Student: The target is monomethylamine corrinoid protein 1 from Methanosarcina acetivorans.

Target sequence: ANQEIFDKLTNAIATQNVAGCAQLAQEALDAGISPLDIITKGLSPGMKIIGDKFEAAEVFLPQIMMSAKAMEAAMKVLTPELEKTKVEGEEGTGLAITFVAEGDIHDIGHRLVTTMLGANGFDILDLGTDVLNETVVEEAAKHKGEKVLLVGSALMTTSMLGQKDLMDRLREENLRDSVKCMFGGAPVSSKWIDEIGADATAENAAEAAKVALNIMK

Starting minibinder: SPMAFIRRQFEEYKEYSKNISDEIAKELIMDILVYFLGMMVRYMKKNGKSESRIIELEEVFMELYNKVVDAPPEDVSKVDFEKYFDKFEKLL

Predicted starting complex, target first:
Amino acid sequence: ANQEIFDKLTNAIATQNVAGCAQLAQEALDAGISPLDIITKGLSPGMKIIGDKFEAAEVFLPQIMMSAKAMEAAMKVLTPELEKTKVEGEEGTGLAITFVAEGDIHDIGHRLVTTMLGANGFDILDLGTDVLNETVVEEAAKHKGEKVLLVGSALMTTSMLGQKDLMDRLREENLRDSVKCMFGGAPVSSKWIDEIGADATAENAAEAAKVALNIMK
Amino acid sequence: SPMAFIRRQFEEYKEYSKNISDEIAKELIMDILVYFLGMMVRYMKKNGKSESRIIELEEVFMELYNKVVDAPPEDVSKVDFEKYFDKFEKLL
Repeated sequence: ANQEIFDKLTNAIATQNVAGCAQLAQEALDAGISPLDIITKGLSPGMKIIGDKFEAAEVFLPQIMMSAKAMEAAMKVLTPELEKTKVEGEEGTGLAITFVAEGDIHDIGHRLVTTMLGANGFDILDLGTDVLNETVVEEAAKHKGEKVLLVGSALMTTSMLGQKDLMDRLREENLRDSVKCMFGGAPVSSKWIDEIGADATAENAAEAAKVALNIMK
Repeated sequence: SPMAFIRRQFEEYKEYSKNISDEIAKELIMDILVYFLGMMVRYMKKNGKSESRIIELEEVFMELYNKVVDAPPEDVSKVDFEKYFDKFEKLL
């Protein structure tokens, strides 16, 4: 019974059916299916299918990106329901504060990482794009004492250099030990992460979620 | 070189865009261009290109990206993408 609606969700992702995917997510909720099951058994398999087809040159970037939009539309429906499973005082996975560096353009990578972190149980505070290091530090300070993961993206080499400034500011404000710091983007390497004293990097959104769960244990 | 892949993805985008609104097509090409930047930067780092040459490519990219951002959705197709693809090819 639930397998039928999971298959429909998977197909909606794989065929770029944005509105239909959101509709199916709501139908699954109305049928009593948990938000996490909807994501892991319906939505995520669809993203895997389209990704595999992309690697096999059977589909191209337009299809991938529109499938990601379908996933995002479904997540808008599911995120409020995921939040309802939290209880006061229960230790969760943590708060992920996600952002794109000041002066950088960002896009599907940032949105996918944010979506996947939410799907894996993180509370999300998405600061968006063109975010000042000062703003990130202020948000980290507000959440001192909580389990906090800072997730920064940079696609431009010049924007990546600002990650060092952020780490320096966190140290100056005595916040470095209060947070875990994960950075991604094309110019970011493990060597750079070690150099600036951050905690992790990842090559893609699925890996980012796994790495984030690991470093937040 | 990533240019053969980039040109192929752009051709597929043009075909796909025939079946969607200009507004969605503009959003889509902006997403695709960002992907191209990431691919080009990773390629240049793997092939030992200098930081200054990578920054030069990023500057050329931003010129193209801003032309797309500033164009009304109906005018995005009038942007001379091939001019910029040729510039990328020379820098890569």

Tutor: None of these binders has been made or tested, so every structure and outcome is a prediction.

Student: How would you describe the impact of the binder substitutions Q9N, I24A and V34I on binding?

Tutor: Negligible, most likely, so the start remains the working design. In the binder's first helix, N9 keeps glutamine's hydrogen bond to the backbone of target L61. In the second, A24 loses target M66, while I34 trades target D107 for H106 and I108. These shifts may cancel, or each may matter little.

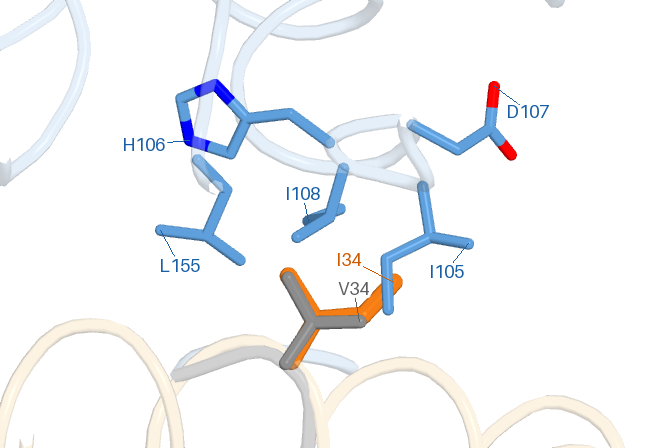
V34I near target I105, H106, D107, I108 and L155, with the old side chain gray, the new one orange and target residues blue. Here and below, any dashes link polar atoms that lie close in one sampled model; only those that persist from model to model count as bonds in the text.

Student: Would G38K hurt how this binder sticks to the target?

Tutor: No, it's actually predicted to help, and it joins the working design. Glycine, in the second helix, only grazes target A186. Lysine lies against target L155 and A186 and forms a salt bridge with D107. Its hydrocarbon stem probably suits those nonpolar loop residues, while its positive tip complements the aspartate.

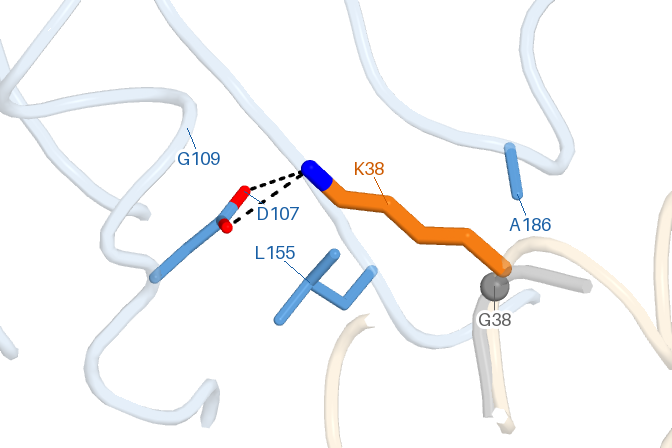
G38K with target D107, G109, L155 and A186.

Student: Can the variant with Y13F, V34Y, K38T and R42K out-bind the working design?

Tutor: No, it's predicted to fall short. Binder Y34 hydrogen-bonds to target D107 and K42 pairs with target E203, while position 13 still only brushes target P62. However, the short, neutral T38 loses lysine's salt bridge to target D107 and its contact with L155. That is a plausible cause, though four simultaneous substitutions leave it unproven.

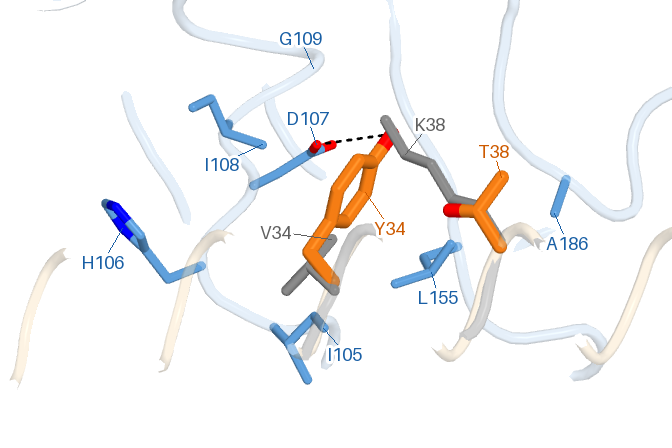
V34Y and K38T among target residues including I105, D107, L155 and A186.

Student: Would the E12F variant bind the target less well than the working design?

Tutor: No, about as well in the predictions, so E12 stays. This first-helix glutamate rests against target F60, and phenylalanine also reaches P62 and Q63. Meanwhile binder R8 loses target F60, and binder V41 and R42 lose target A186, perhaps offsetting the extra surface the ring covers.

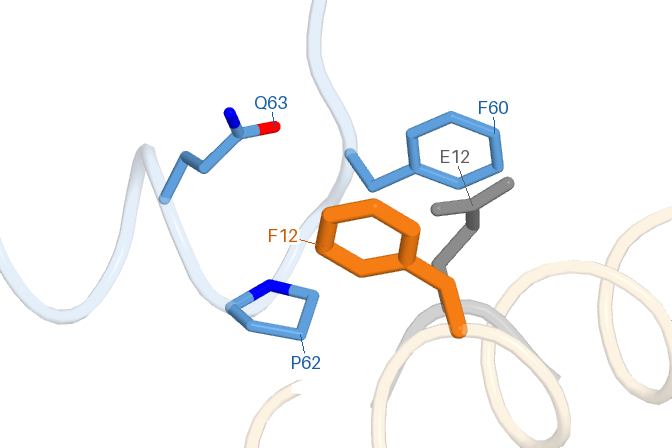
E12F beside target F60, P62 and Q63.

Student: What impact would R8M, D31V, F61W and M62V have together?

Tutor: Strongly negative, most likely. In the working design, R8 touches target F60, D31 forms a salt bridge with target K69, and F61 and M62 in the third helix meet target I105. The variant cannot be placed reliably on the target, so its contacts offer no explanation and no single substitution can be blamed.

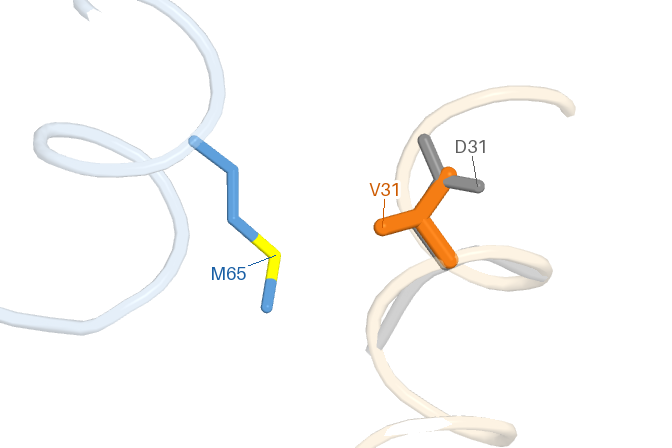
D31V near target M65, with the old binder laid onto the new pose.

Student: Would L28M with Y65V weaken the binder's hold?

Tutor: Yes, the pair is predicted to hurt. Binder M28 meets target P62, M65 and M66 as leucine does, and V65 still touches target I105. Elsewhere, binder I24 loses target M66 and binder Y35 loses target M65, though other contacts appear. The fit around those methionines may suffer, but the contacts don't settle it.

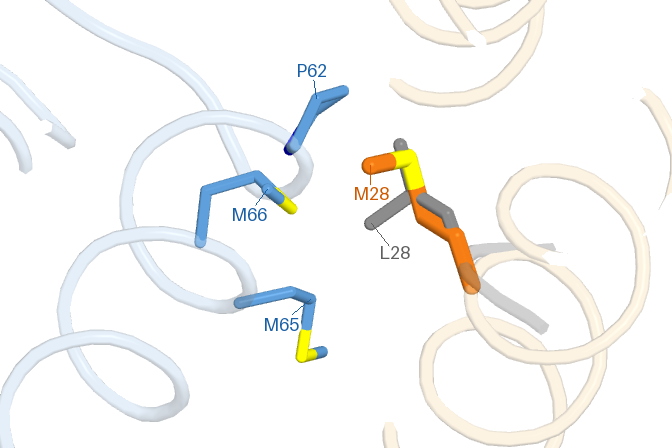
L28M against target P62, M65 and M66.

Student: Can the D31F variant out-bind the working design?

Tutor: No, its predicted binding is weaker. From the second helix, both side chains touch target M65 and I108, but only aspartate forms the salt bridge with K69. With target R111 also nearby, this positively charged patch probably prefers an acid to a bulky nonpolar ring.

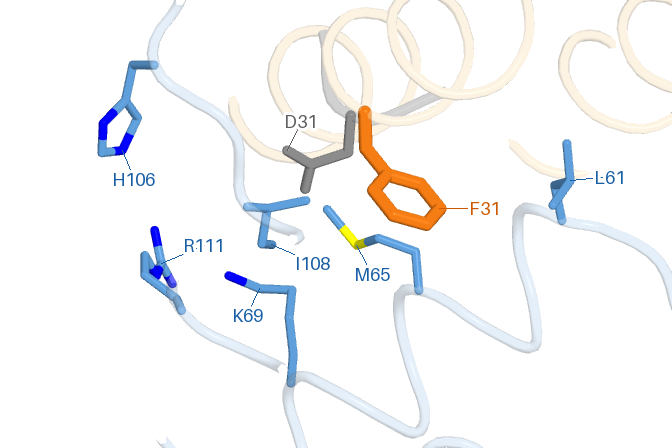
D31F amid target residues including M65, K69, I108 and R111.

Student: Would the R8V variant bind less well than the working design?

Tutor: No, it's expected to bind about as well, and R8 stays. Valine touches target F60 as arginine does, suggesting that this contact needs neither length nor charge. Elsewhere, binder E27 loses its salt bridge with target K69 while binder R42 gains one with target E203.

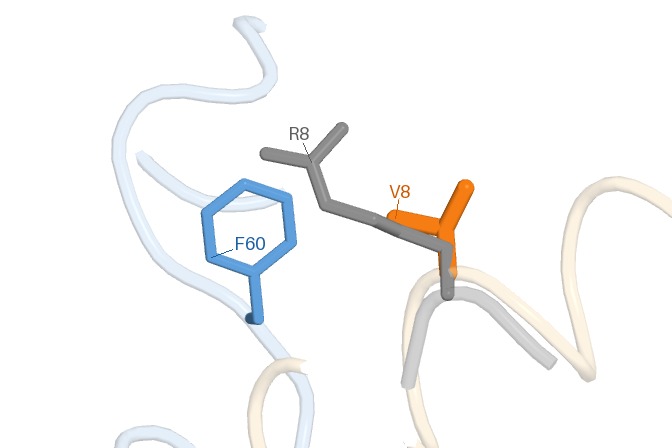
R8V next to target F60.

Student: How would you describe the impact of I24W, D31W and K38S?

Tutor: Very negative, by prediction. Binder W24 adds target V18 and K69 to its M66 contact, but W31 cannot form aspartate's salt bridge with target K69. Binder S38 loses the bridge to target D107 and scarcely reaches L155 and A186. Removing both charge pairs probably contributes, although the individual costs can't be separated.

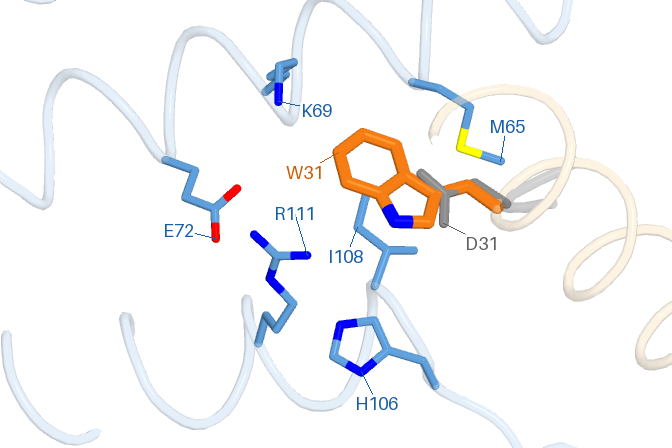
D31W with target residues including M65, K69, I108 and R111.

Student: Would Q9N and E51T hurt how the binder sticks?

Tutor: No, they're predicted to help slightly, and both enter the working design. Binder N9 preserves the contacts with target F60 and L61, including the backbone hydrogen bond, and binder F5 now reaches L61 too. In the third helix, T51 largely withdraws from target T157. These small changes don't clearly explain the gain.

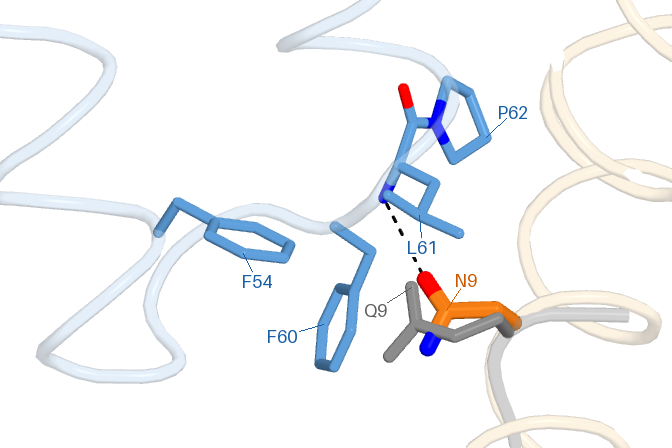
Q9N near target F54, F60, L61 and P62.

Student: Can a variant carrying F5W, R8Y and Y65E out-bind that design?

Tutor: No, it falls short in the predictions. Binder W5 and Y8 keep their predecessors' partners, target F54, L61 and F60. Binder E65 hydrogen-bonds to target H106 but leaves I105, as does binder F61. Uncovering that isoleucine may cost something, though the new first-helix rings could also contribute.

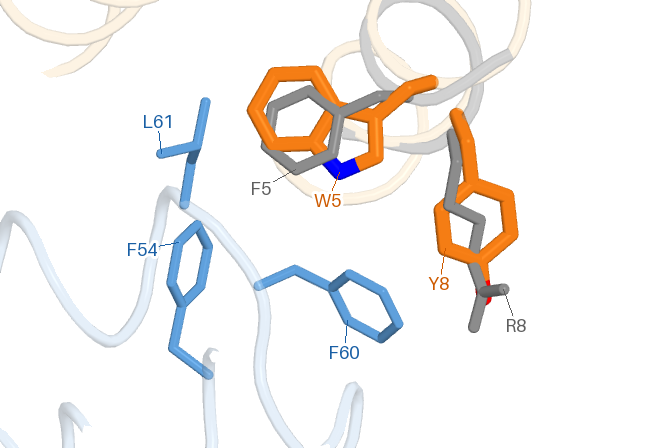
F5W and R8Y beside target F54, F60 and L61.

Student: Would the variant with V34T, R42K, Y43W and E63K bind less well?

Tutor: No, it's predicted to bind slightly better, so all four carry forward. Binder T34, similar to valine in shape, keeps target D107 and L155. Binder K42 forms a salt bridge with target E203, which arginine only skims, while positions 43 and 63 make no lasting target contact. The bridge may help, but no variant isolates it.

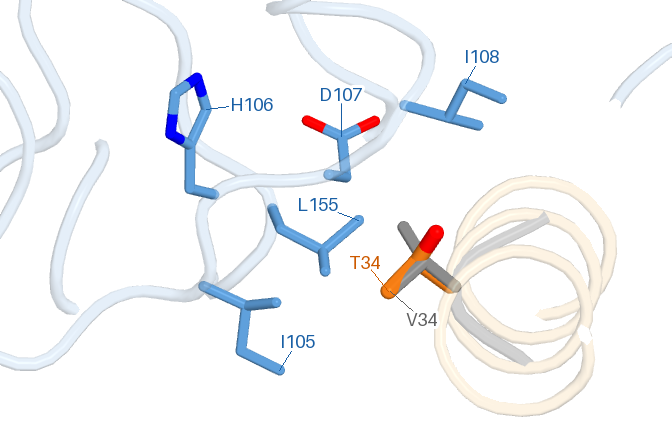
V34T with target I105, H106, D107, I108 and L155.

Student: What would N19K, M39V and K45I do to binding?

Tutor: The predicted effect is positive, and this becomes the working design. Late in the second helix, I45 gives up lysine's hydrogen bond to the backbone of target P187 but stays against that proline, which binder V41 now touches too. A nonpolar neighbour may suit the ring. Binder positions 19 and 39 have no steady target contact, yet could act indirectly.

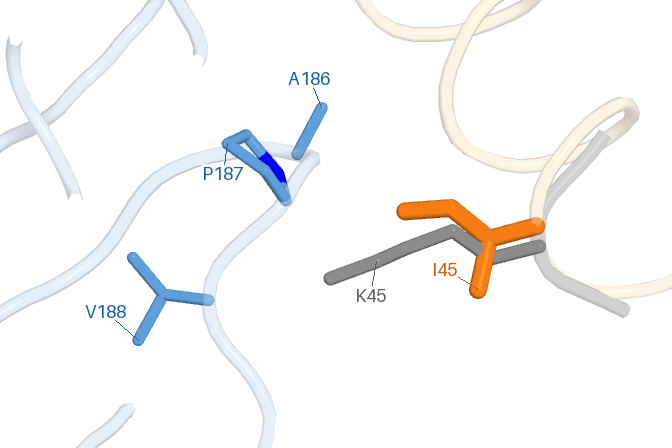
K45I beside target A186, P187 and V188.

Student: Would Y16I and K42R hurt the binder's grip?

Tutor: Yes, they're predicted to hurt badly. Binder R42 retains the salt bridge with target E203 and adds hydrogen bonds to the backbone of G185 and A186. In the first helix, I16 keeps target P62 but loses M66. Since earlier working designs tolerate arginine at 42, losing tyrosine's reach seems the likelier cause, though that is an inference.

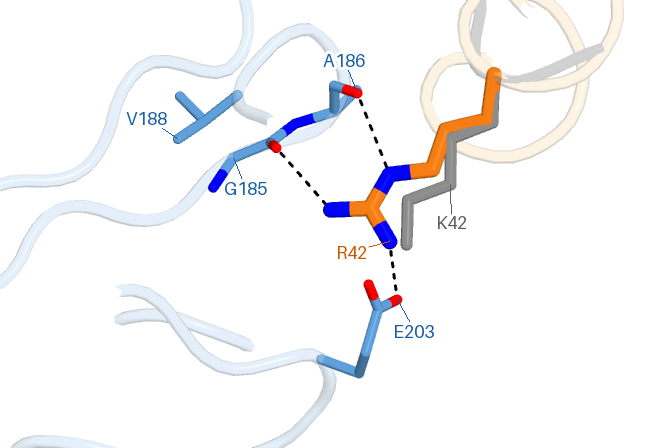
K42R with target G185, A186, V188 and E203.

Student: Can the variant with T34N, K38M, K49Y and D70N out-bind the working design?

Tutor: No, it's expected to fall far short. Binder N34 shifts from target D107 and L155 to H106 and I108. Uncharged M38 keeps target L155 but loses A186 and the D107 salt bridge. Binder D31 now sits near the like-charged D107, and binder K42 loses target E203. Positions 49 and 70 stay off the target, so disrupted charge pairing is a reasonable guess.

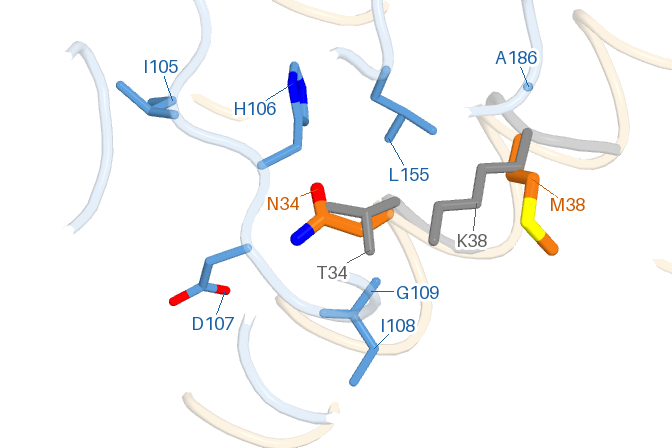
T34N and K38M among target residues including H106, D107, I108 and L155.

Student: Would the variant with N9W, I32Y and K42Y bind less well?

Tutor: Yes, far less well by prediction, with no trustworthy bound arrangement. In the working design, N9 hydrogen-bonds to target L61, I32 nestles against target L61, P62 and M65, and K42 pairs with target E203. Large aromatics might crowd these sites, but there are no reliable new contacts to confirm that.

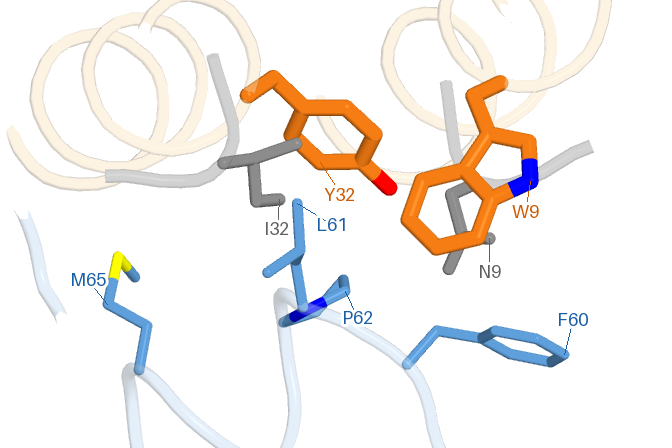
N9W and I32Y near target F60, L61, P62 and M65.

Student: How would you describe the impact of Y35I?

Tutor: Negative, most likely. In the second helix, isoleucine touches target L61 and M65 just as tyrosine does. Elsewhere, binder E27 loses its salt bridge with target K69, and binder T34 and K38 lose target D107. The larger ring may help seat the helix, though its direct partners don't explain the difference.

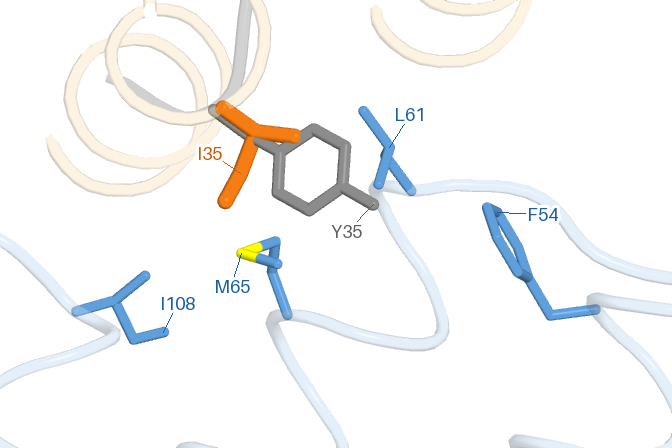
Y35I with target F54, L61, M65 and I108.

Student: Would Y65W hurt how the binder sticks?

Tutor: No, no real effect is predicted, and Y65 stays. Either ring lies against target I105. Binder K38 loses target L155 and its salt bridge with D107, while binder I55 gains target T158 and binder F61 gains target I105. Those third-helix contacts may compensate, so losing that bridge isn't always decisive.

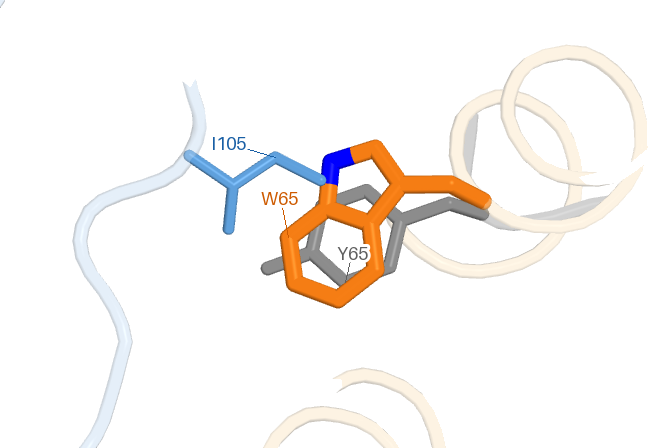
Y65W against target I105.

Student: Which design comes out best overall?

Tutor: The one carrying Q9N, N19K, V34T, G38K, M39V, R42K, Y43W, K45I, E51T and E63K. It is predicted to bind far better than the start, with a confidently modelled interface.

Its sequence: SPMAFIRRNFEEYKEYSKKISDEIAKELIMDILTYFLKVMVKWMIKNGKSTSRIIELEEVFMKLYNKVVDAPPEDVSKVDFEKYFDKFEKLL

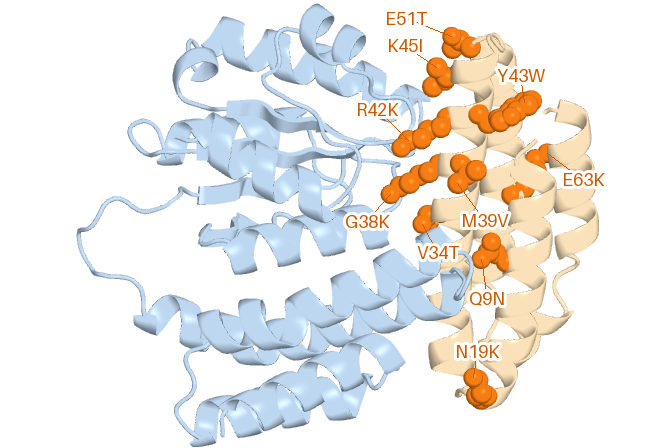
The whole final complex, with the target pale blue, the binder pale orange and side chains that differ from the start as orange spheres.

Student: What does this target want from a binder?

Tutor: The predictions favor a nonpolar face with matched charges alongside. Binder F5, Y16, L28, I32, Y35 and F36 cover the target patch of F54, L61, P62, M65 and M66, while an amide at 9 hydrogen-bonds to the backbone of target L61. In the third helix, M62 and an aromatic at 65 cover target I105, and E58 hydrogen-bonds to target T157.

Single substitutions give the clearest support to three binder residues: lysine at 38 facing target D107, aspartate at 31 facing target K69 and R111, and tyrosine at 35. Lysine at 42 near target E203 and isoleucine at 45 against target P187 are favored too, but only as parts of combined changes.

The predictions argue against a nonpolar ring at 31 or isoleucine at 35. With less certainty, they also disfavor removing the charge at 38, replacing the rings at 16 and 65 with smaller side chains, and putting large aromatics at 9, 32 and 42 together. Binder positions 8 and 12 look more tolerant, though touching more of the target from position 12 brings no predicted gain.